# Substitutions in a minibinder against yeast OTU1

The target is the OTU domain of ubiquitin thioesterase OTU1 from Saccharomyces cerevisiae.

Target sequence: LSVHPVLDDNSCLFHAIAYGIFKQDSVRDLREMVSKEVLNNPVKFNDAILDKPNKDYAQWILKMESWGGAIEIGIISDALAVAIYVVDIDAVKIEKFNEDKFDNYILILFNGIHYDSLTMN

Starting binder sequence: SKEYKFKDRKLFLDFFDQANEILEKLDKSGGEDKAGFRKDMEDLMDSFYEKYKDKPEIKDQLEMMIDLGEIFIELFIDFAKKRLAARKAANQ

Predicted starting complex, target first:
């Protein structure tokens, strides 16, 4: 079990998830997956949840400079049927996404500004 | 293939819940009680080992959970040390 560093850019969440699930880069595909899910589910992803109009959020998350967070983690976890555990060393907790639904899992590490993958050897 | 799949998800969720209680104590101490955190994490890992060591069907999962606990100890202690050092530098 070891930390796998990913590229330190504004897409680091997506790099970390892509490495954990696919062992390859798929940032654009993941951003498109999130954008489509937000757009197709405006009641679930309403302006209050997003703190932004639904259509604006769907366009915003496609931009490579946009940071992903909990909304993106939840959507990707559901879509790929993989539980995601966030080891958040800044908040000093382990956050869990879909832990009751899926036996397949990945772990990602968050230090307050950067995500990396945490992988089994 | 390296598909990470829980053979006993409830065992892992229980471990994570207890680890989060220990992490909450570290956070409330401002990261200062590193020795207490280490001891509590080591006790948690020992407790799970003793409880499940005789179940060969989950041996690999138990070993991975122990490795994970060791990683948690290293990560959170290292971060707490960096936070304290940064605070001392700012006060000088």
């Amino acid at each position: 079990l070891s930390v796998h560093p990913v590229l330190d850019d504004n897409s680091c969440l997506f790099h970390a998830i892509a490495y954990g699930i696919f062992k390859q880069d798929s940032v654009r595909d993941l951003r498109e997956m999130v954008s489509k899910e937000v757009l197709n589910n405006p009641v679930k992803f309403n302006d209050a949840i997003l703190d932004k109009p639904n259509k604006d959020y769907a366009q915003w998350i496609l931009k490579m400079e946009s940071w992903g967070g909990a909304i993106e983690i939840g959507i990707i976890s559901d879509a790929l049927a993989v539980a995601i555990y966030v080891v958040d060393i800044d908040a000093v907790k382990i956050e869990k996404f879909n832990e009751d639904k899926f036996d397949n899992y990945i772990l990602i590490l968050f230090n307050g500004i950067h995500y990396d993958s945490l992988t089994m050897n | 293939s390296k598909e990470y799949k829980f053979k006993d998800r409830k065992l892992f969720l229980d471990f994570f819940d207890q680890a989060n209680e220990i992490l909450e104590k570290l956070d409330k101490s401002g990261g200062e009680d590193k020795a207490g955190f280490r001891k509590d994490m080591e006790d948690l890992m020992d407790s799970f080992y003793e409880k499940y060591k005789d179940k060969p069907e989950i041996k690999d999962q138990l070993e991975m959970m122990i490795d994970l606990g060791e990683i948690f100890i290293e990560l959170f202690i290292d971060f707490a040390k960096k936070r304290l050092a940064a605070r001392k530098a700012a006060n000088q």

All structures and binding effects described here come from computation, not from measurement.

1. How should D27W/D67Y/R83Y rank against the parent sequence, here the starting binder? Far below it in predicted binding. Binder D27 lay against target V92, while D67 grazed target L1 and R83 grazed target D90 and V92. With three aromatics in their place, the binder cannot be placed reliably. Bulk at the rim may be responsible, but no single substitution can be blamed.

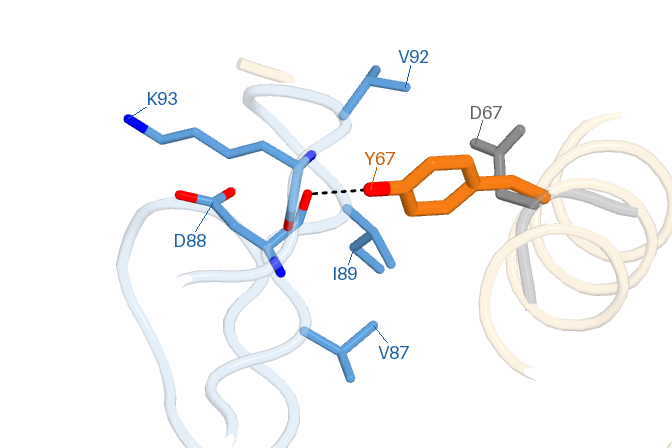
D67Y near target V87, I89 and V92, with the old side chain gray, the new one orange and target residues blue. In every panel, a dashed line is a polar contact in that particular model; some don't hold up in repeat predictions, and the text doesn't count them.

2. If the binder carried Y4T/K5I/F6W, would it bind more strongly? Yes, much more strongly by prediction, and this candidate becomes the parent sequence. T4 keeps the backbone hydrogen bond to target Y105 but lets go of target M120, and I5 adds target N104. W6 retains the phenylalanine's contacts and, with its indole NH available, hydrogen-bonds to target Y85. The credit belongs to the three jointly.

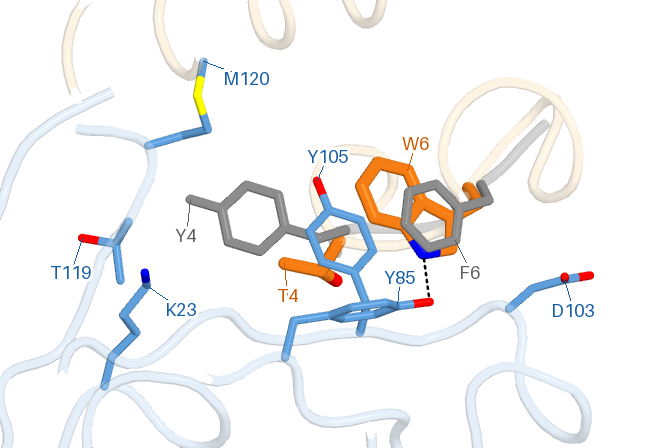
Y4T and F6W beside target Y85, D103, Y105 and M120.

3. If we introduce F79H, should we expect an improvement? Yes, one is predicted, and H79 is carried forward. In this parent sequence, F79 on helix 3 meets only target I89, whereas histidine also reaches target D90. A polar ring plausibly suits a spot where a hydrophobic residue adjoins an acid. The gain comes even though binder W6 loses its hold on target Y85.

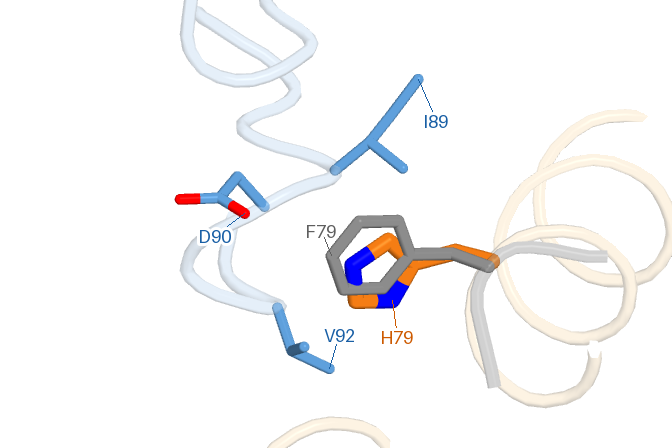
F79H beside target I89, D90 and V92.

4. What is the call on T4Y/W6A/F72L: keep, cut or indifferent? Indifferent; predicted binding is flat, so the parent sequence stays. Binder T4 and W6 now contribute little contact, whereas Y4 reaches target L1, T119 and M120, and A6 meets target Y105. On helix 3, L72 keeps target V87 but loses I94. Gains and losses may be cancelling.

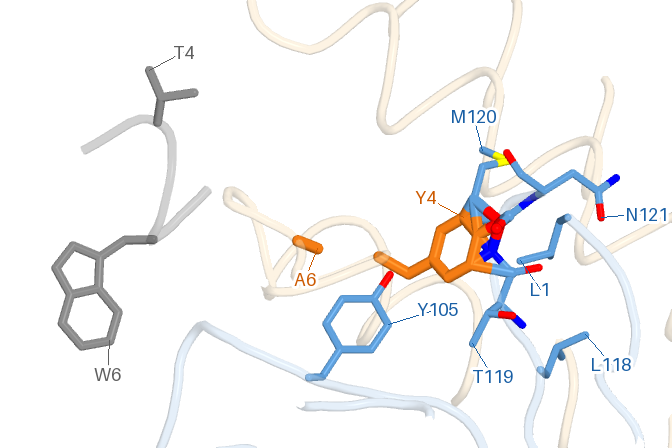
T4Y and W6A near target L1, Y105, T119 and M120.

5. How would you characterise the effect of E3V? Predicted binding is unchanged, and the substitution is left out. Neither glutamate nor valine holds a steady target contact from this position in the binder's N-terminal loop, so removing the charge probably has little to act on.

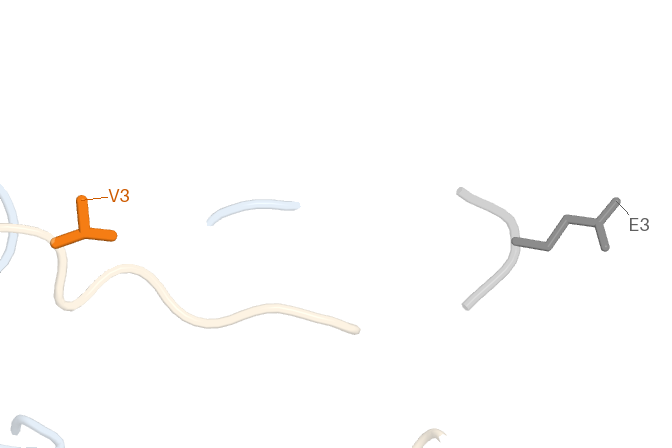
E3V, with no target residue close enough to draw.

6. Where does H79K rank against the parent sequence? Below it, by prediction, so histidine stays. Lysine forms a salt bridge with target D90 but gives up target I89, which both phenylalanine and histidine touch. An exposed charge pair apparently does not repay the loss of a ring resting on a hydrophobic side chain.

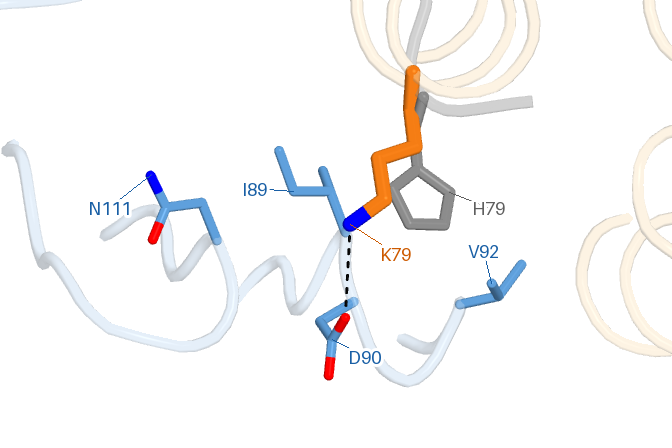
H79K beside target I89, D90, V92 and N111.

7. Would M45I/I71L/F72L strengthen binding? No, it is predicted to weaken it, and the candidate is dropped. Binder position 45, on helix 2, has no steady target contact either way. L71 only skims target L1, where isoleucine sat firmly, and L72 again loses target I94. Looser hydrophobic packing along helix 3 is a plausible cause.

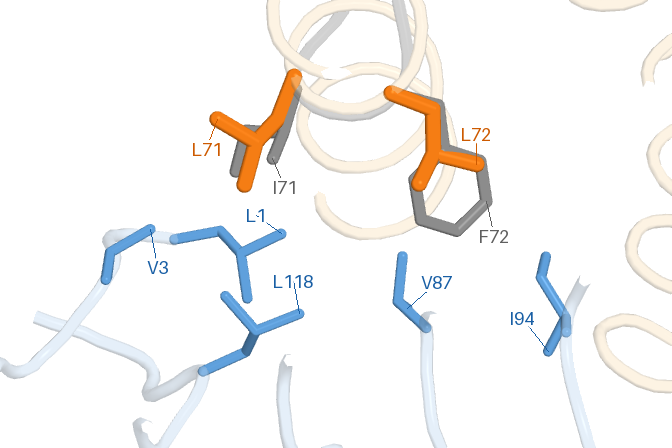
I71L and F72L among target L1, V87, I94 and L118.

8. Should we expect I5N to improve the binder? No, expect no meaningful change, so I5 stays. Asparagine keeps the loop's contact with target D103 and adds a hydrogen bond to target N104. A surface hydrogen bond competes with water, which may be why it buys so little.

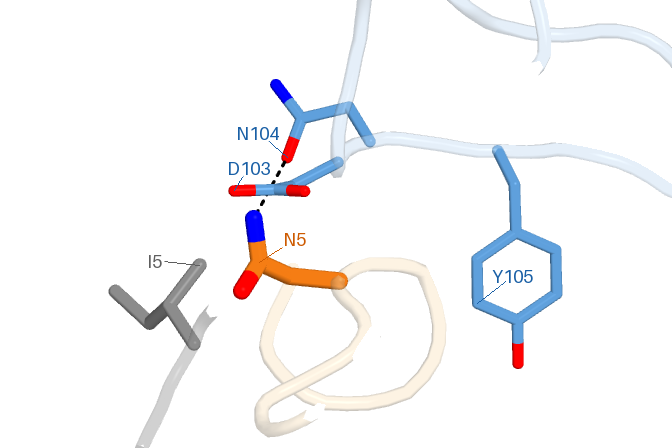
I5N beside target D103, N104 and Y105.

9. Keep, cut or indifferent on E24W/D67F/F76W? Cut; predicted binding is far worse, and no reliable bound arrangement emerges. Binder E24 brushed target V92, D67 touched target L1, and F76 nestled among target V87, D88, I89 and V92. Tryptophan may overfill that niche, though the other two aromatics could also be at fault.

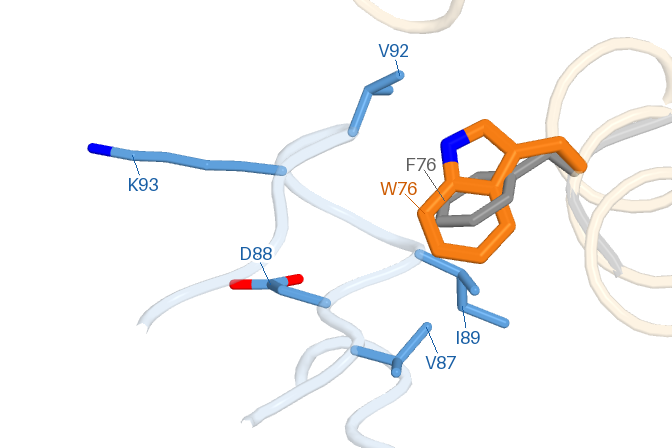
F76W among target V87, D88, I89 and V92.

10. What is the binding outcome of T4Y/W6A? Improved, by prediction, and this becomes the parent sequence. Replacing two largely idle residues, Y4 and A6 form backbone hydrogen bonds with target Y105 and D103 respectively, as neighbouring strands would. The tyrosine also lies against target Y105, T119 and M120 and bonds to the M120 backbone. Candidate 4 differs only by F72L, so that substitution evidently cancelled the benefit there.

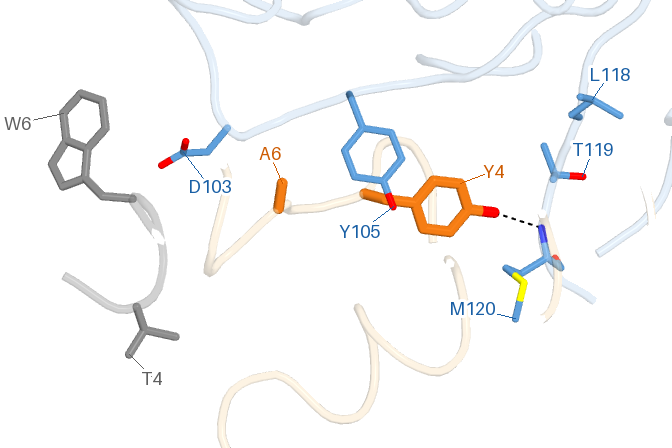
T4Y and W6A near target D103, Y105, T119 and M120.

11. How does I5Y/F16I/F76M compare with the parent sequence? It falls far below in predicted binding and is discarded. Y5 settles against target D103, but I16 on helix 1 loses target Y85, and M76 loses target V87 and D88. Removing two broad rings from the target's strand surface probably does the damage, though their shares cannot be separated.

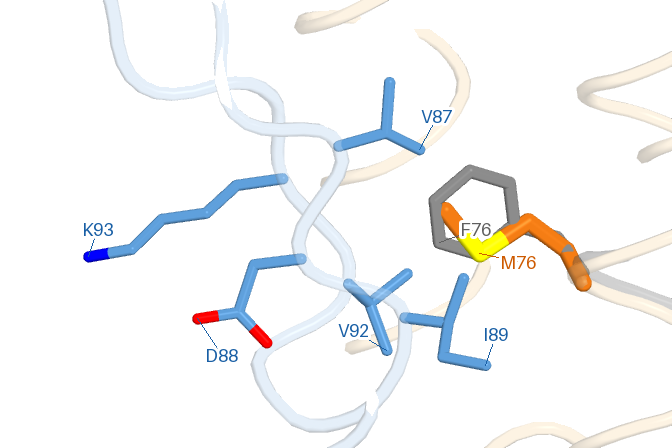
F76M among target V87, D88, I89 and V92.

12. With K2N/I5K/I71L, would binding get stronger? Yes, slightly, by prediction, and all three are carried forward. Where K2 simply touched target I21, N2 hydrogen-bonds to the backbone of target I21 and F22 and meets K23. K5 brings a positive charge against target D103, which isoleucine only grazed, and L71 keeps target L1 and L118. The loop's new contacts may explain the small gain.

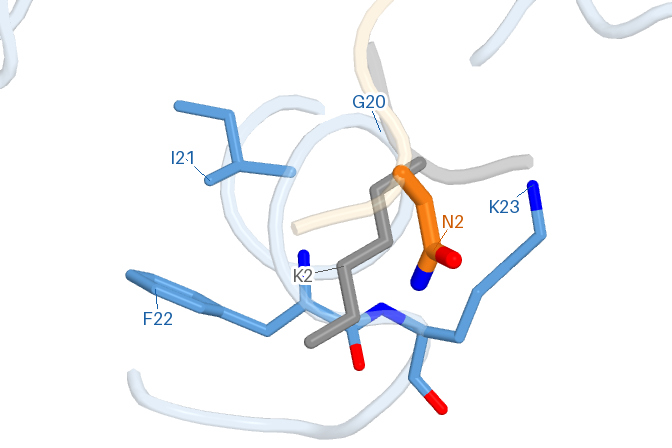
K2N beside target G20, I21, F22 and K23.

13. If we introduce E3I/A6N/L13Q, is improvement expected? No, predicted binding hardly moves, and the parent sequence stands. I3 exchanges target V82 for I21, and N6 keeps the backbone bond to target D103. On helix 1, Q13 trades leucine's packing against target Y85 for hydrogen bonds to target Y85 and K96, perhaps an even exchange.

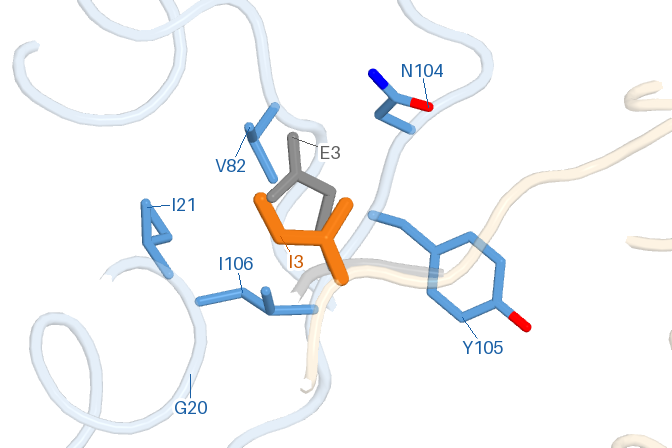
E3I near target I21, V82 and N104.

14. What is your call on S1W/N2Y/D67F? Cut; modelled binding worsens. W1 finds target F22, but Y2 abandons asparagine's bonds to target I21 and F22 and turns toward target V82 and N104. F67 touches target L1 and M120 just as aspartate did. Every candidate so far with an aromatic at binder position 67 has declined, though always alongside other substitutions.

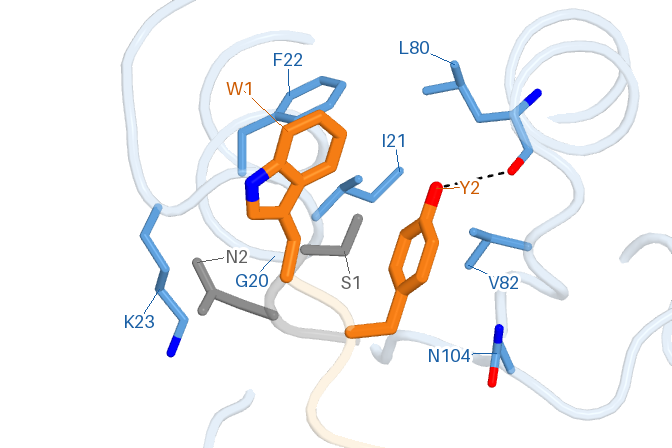
N2Y and S1W near target I21, F22, V82 and N104.

15. How would you describe the outcome of E3I/Y4F? Predicted binding is unchanged, and neither is adopted. I3 again shifts from target V82 to I21. F4 lacks tyrosine's hydrogen bond to target M120, but keeps the backbone bond to target Y105, still lies against both, and adds target L107. This suggests the hydroxyl is dispensable.

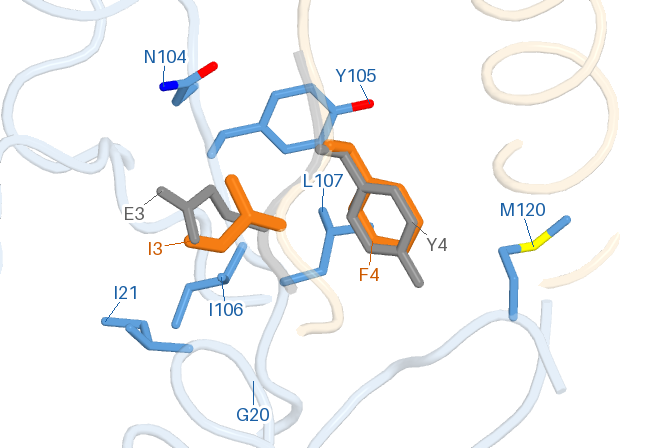
Y4F and E3I near target I21, Y105, L107 and M120.

16. Where should E3V/F72L be ranked? Level with the parent sequence in predicted binding, so nothing changes. V3 swaps target V82 for I21. This time L72 holds both target V87 and I94, as phenylalanine does, so the cost of leucine seems to depend on the surrounding sequence.

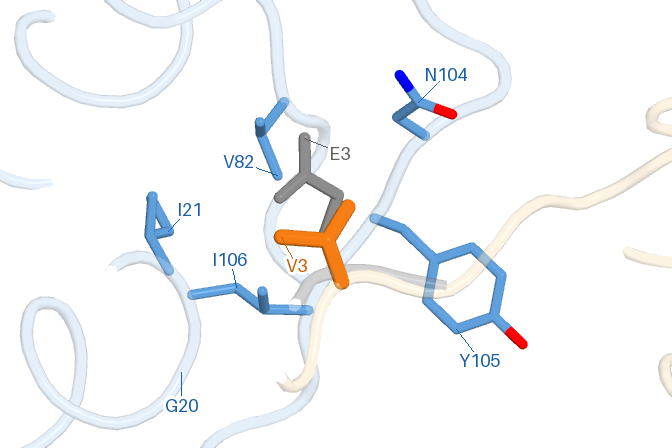
E3V near target I21, V82 and N104.

17. Would E3V alone make this parent sequence bind more tightly? No, computed binding stays about the same, and E3 remains. Valine leaves target V82, keeps N104 and picks up I21 and I106, to no apparent benefit. Set beside candidate 16, this also indicates that F72L is roughly neutral here.

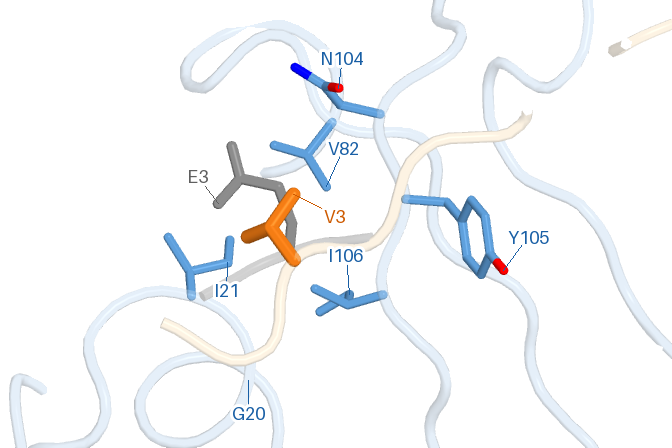
E3V beside target I21, V82, N104 and I106.

18. Should N2Y/K5S improve the binder? No, expect no meaningful change; the candidate is set aside. Y2 leaves target residues 21 to 23 and hydrogen-bonds to the backbone of target Y105 and I106, while the short S5 only brushes target D103. The binder's tip seems to have several comparable resting places.

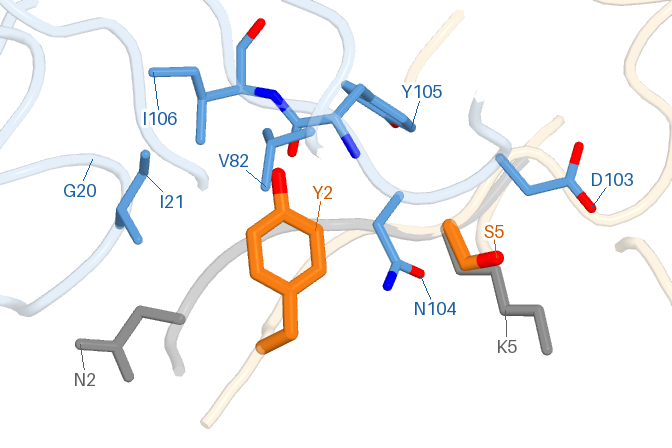
N2Y and K5S near target I21, D103, Y105 and I106.

19. Is Y4L/F72I a keep, a cut or a matter of indifference? Indifference; predicted binding is flat, and the parent sequence is retained. L4 preserves the backbone bond to target Y105 but loses target M120. I72 loses target V87 and scarcely reaches I94. The contacts do not explain why these losses cost so little.

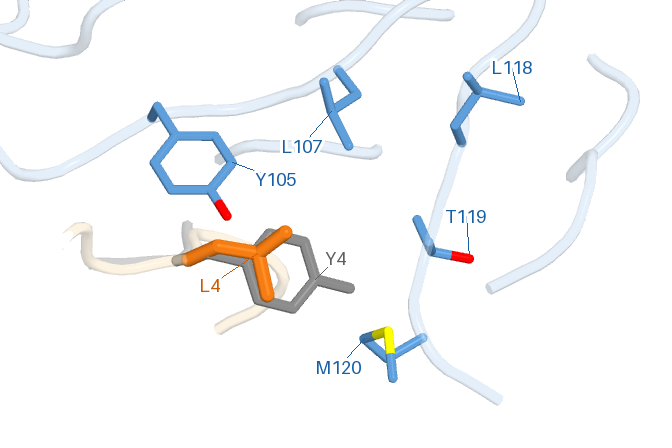
Y4L beside target Y105, L107 and M120.

The best design overall is candidate 12, which differs from the start by K2N/F6A/I71L/F79H. It is predicted to bind far better than the start, with a confidently modelled interface.

Final binder sequence: SNEYKAKDRKLFLDFFDQANEILEKLDKSGGEDKAGFRKDMEDLMDSFYEKYKDKPEIKDQLEMMIDLGELFIELFIDHAKKRLAARKAANQ

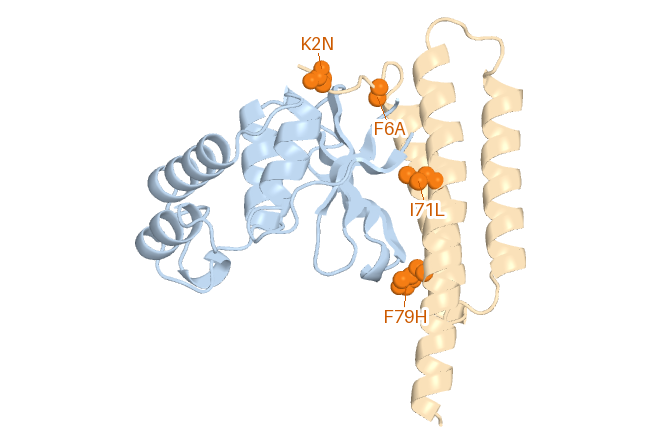
The final complex, with the target pale blue, the binder pale orange and side chains that differ from the start as orange spheres.

What, then, does this target want from a binder? The predictions favor hydrophobic cover for its strands, with binder F16 against target Y85 and I94, and binder F76 among target V87, D88, I89 and V92. Phenylalanine is also the safest choice at binder position 72, although aliphatic residues are sometimes tolerated. At position 79 they favor histidine, a polar ring that keeps contact with target I89. Binder R9 and D17 form salt bridges with target D103 and K96, but neither was varied.

In the binder's N-terminal loop, the predictions favor backbone pairing from positions 4 and 6 to target Y105 and D103. Tyrosine with alanine serves well, and other side chains that preserve the pairing are tolerated. N2 may add a little, while positions 3 and 5 are permissive.

The predictions argue against trading the ring at binder position 79 for a salt bridge, replacing F16 and F76 together with non-aromatic residues, and adding several bulky aromatics at once in combinations that include position 67.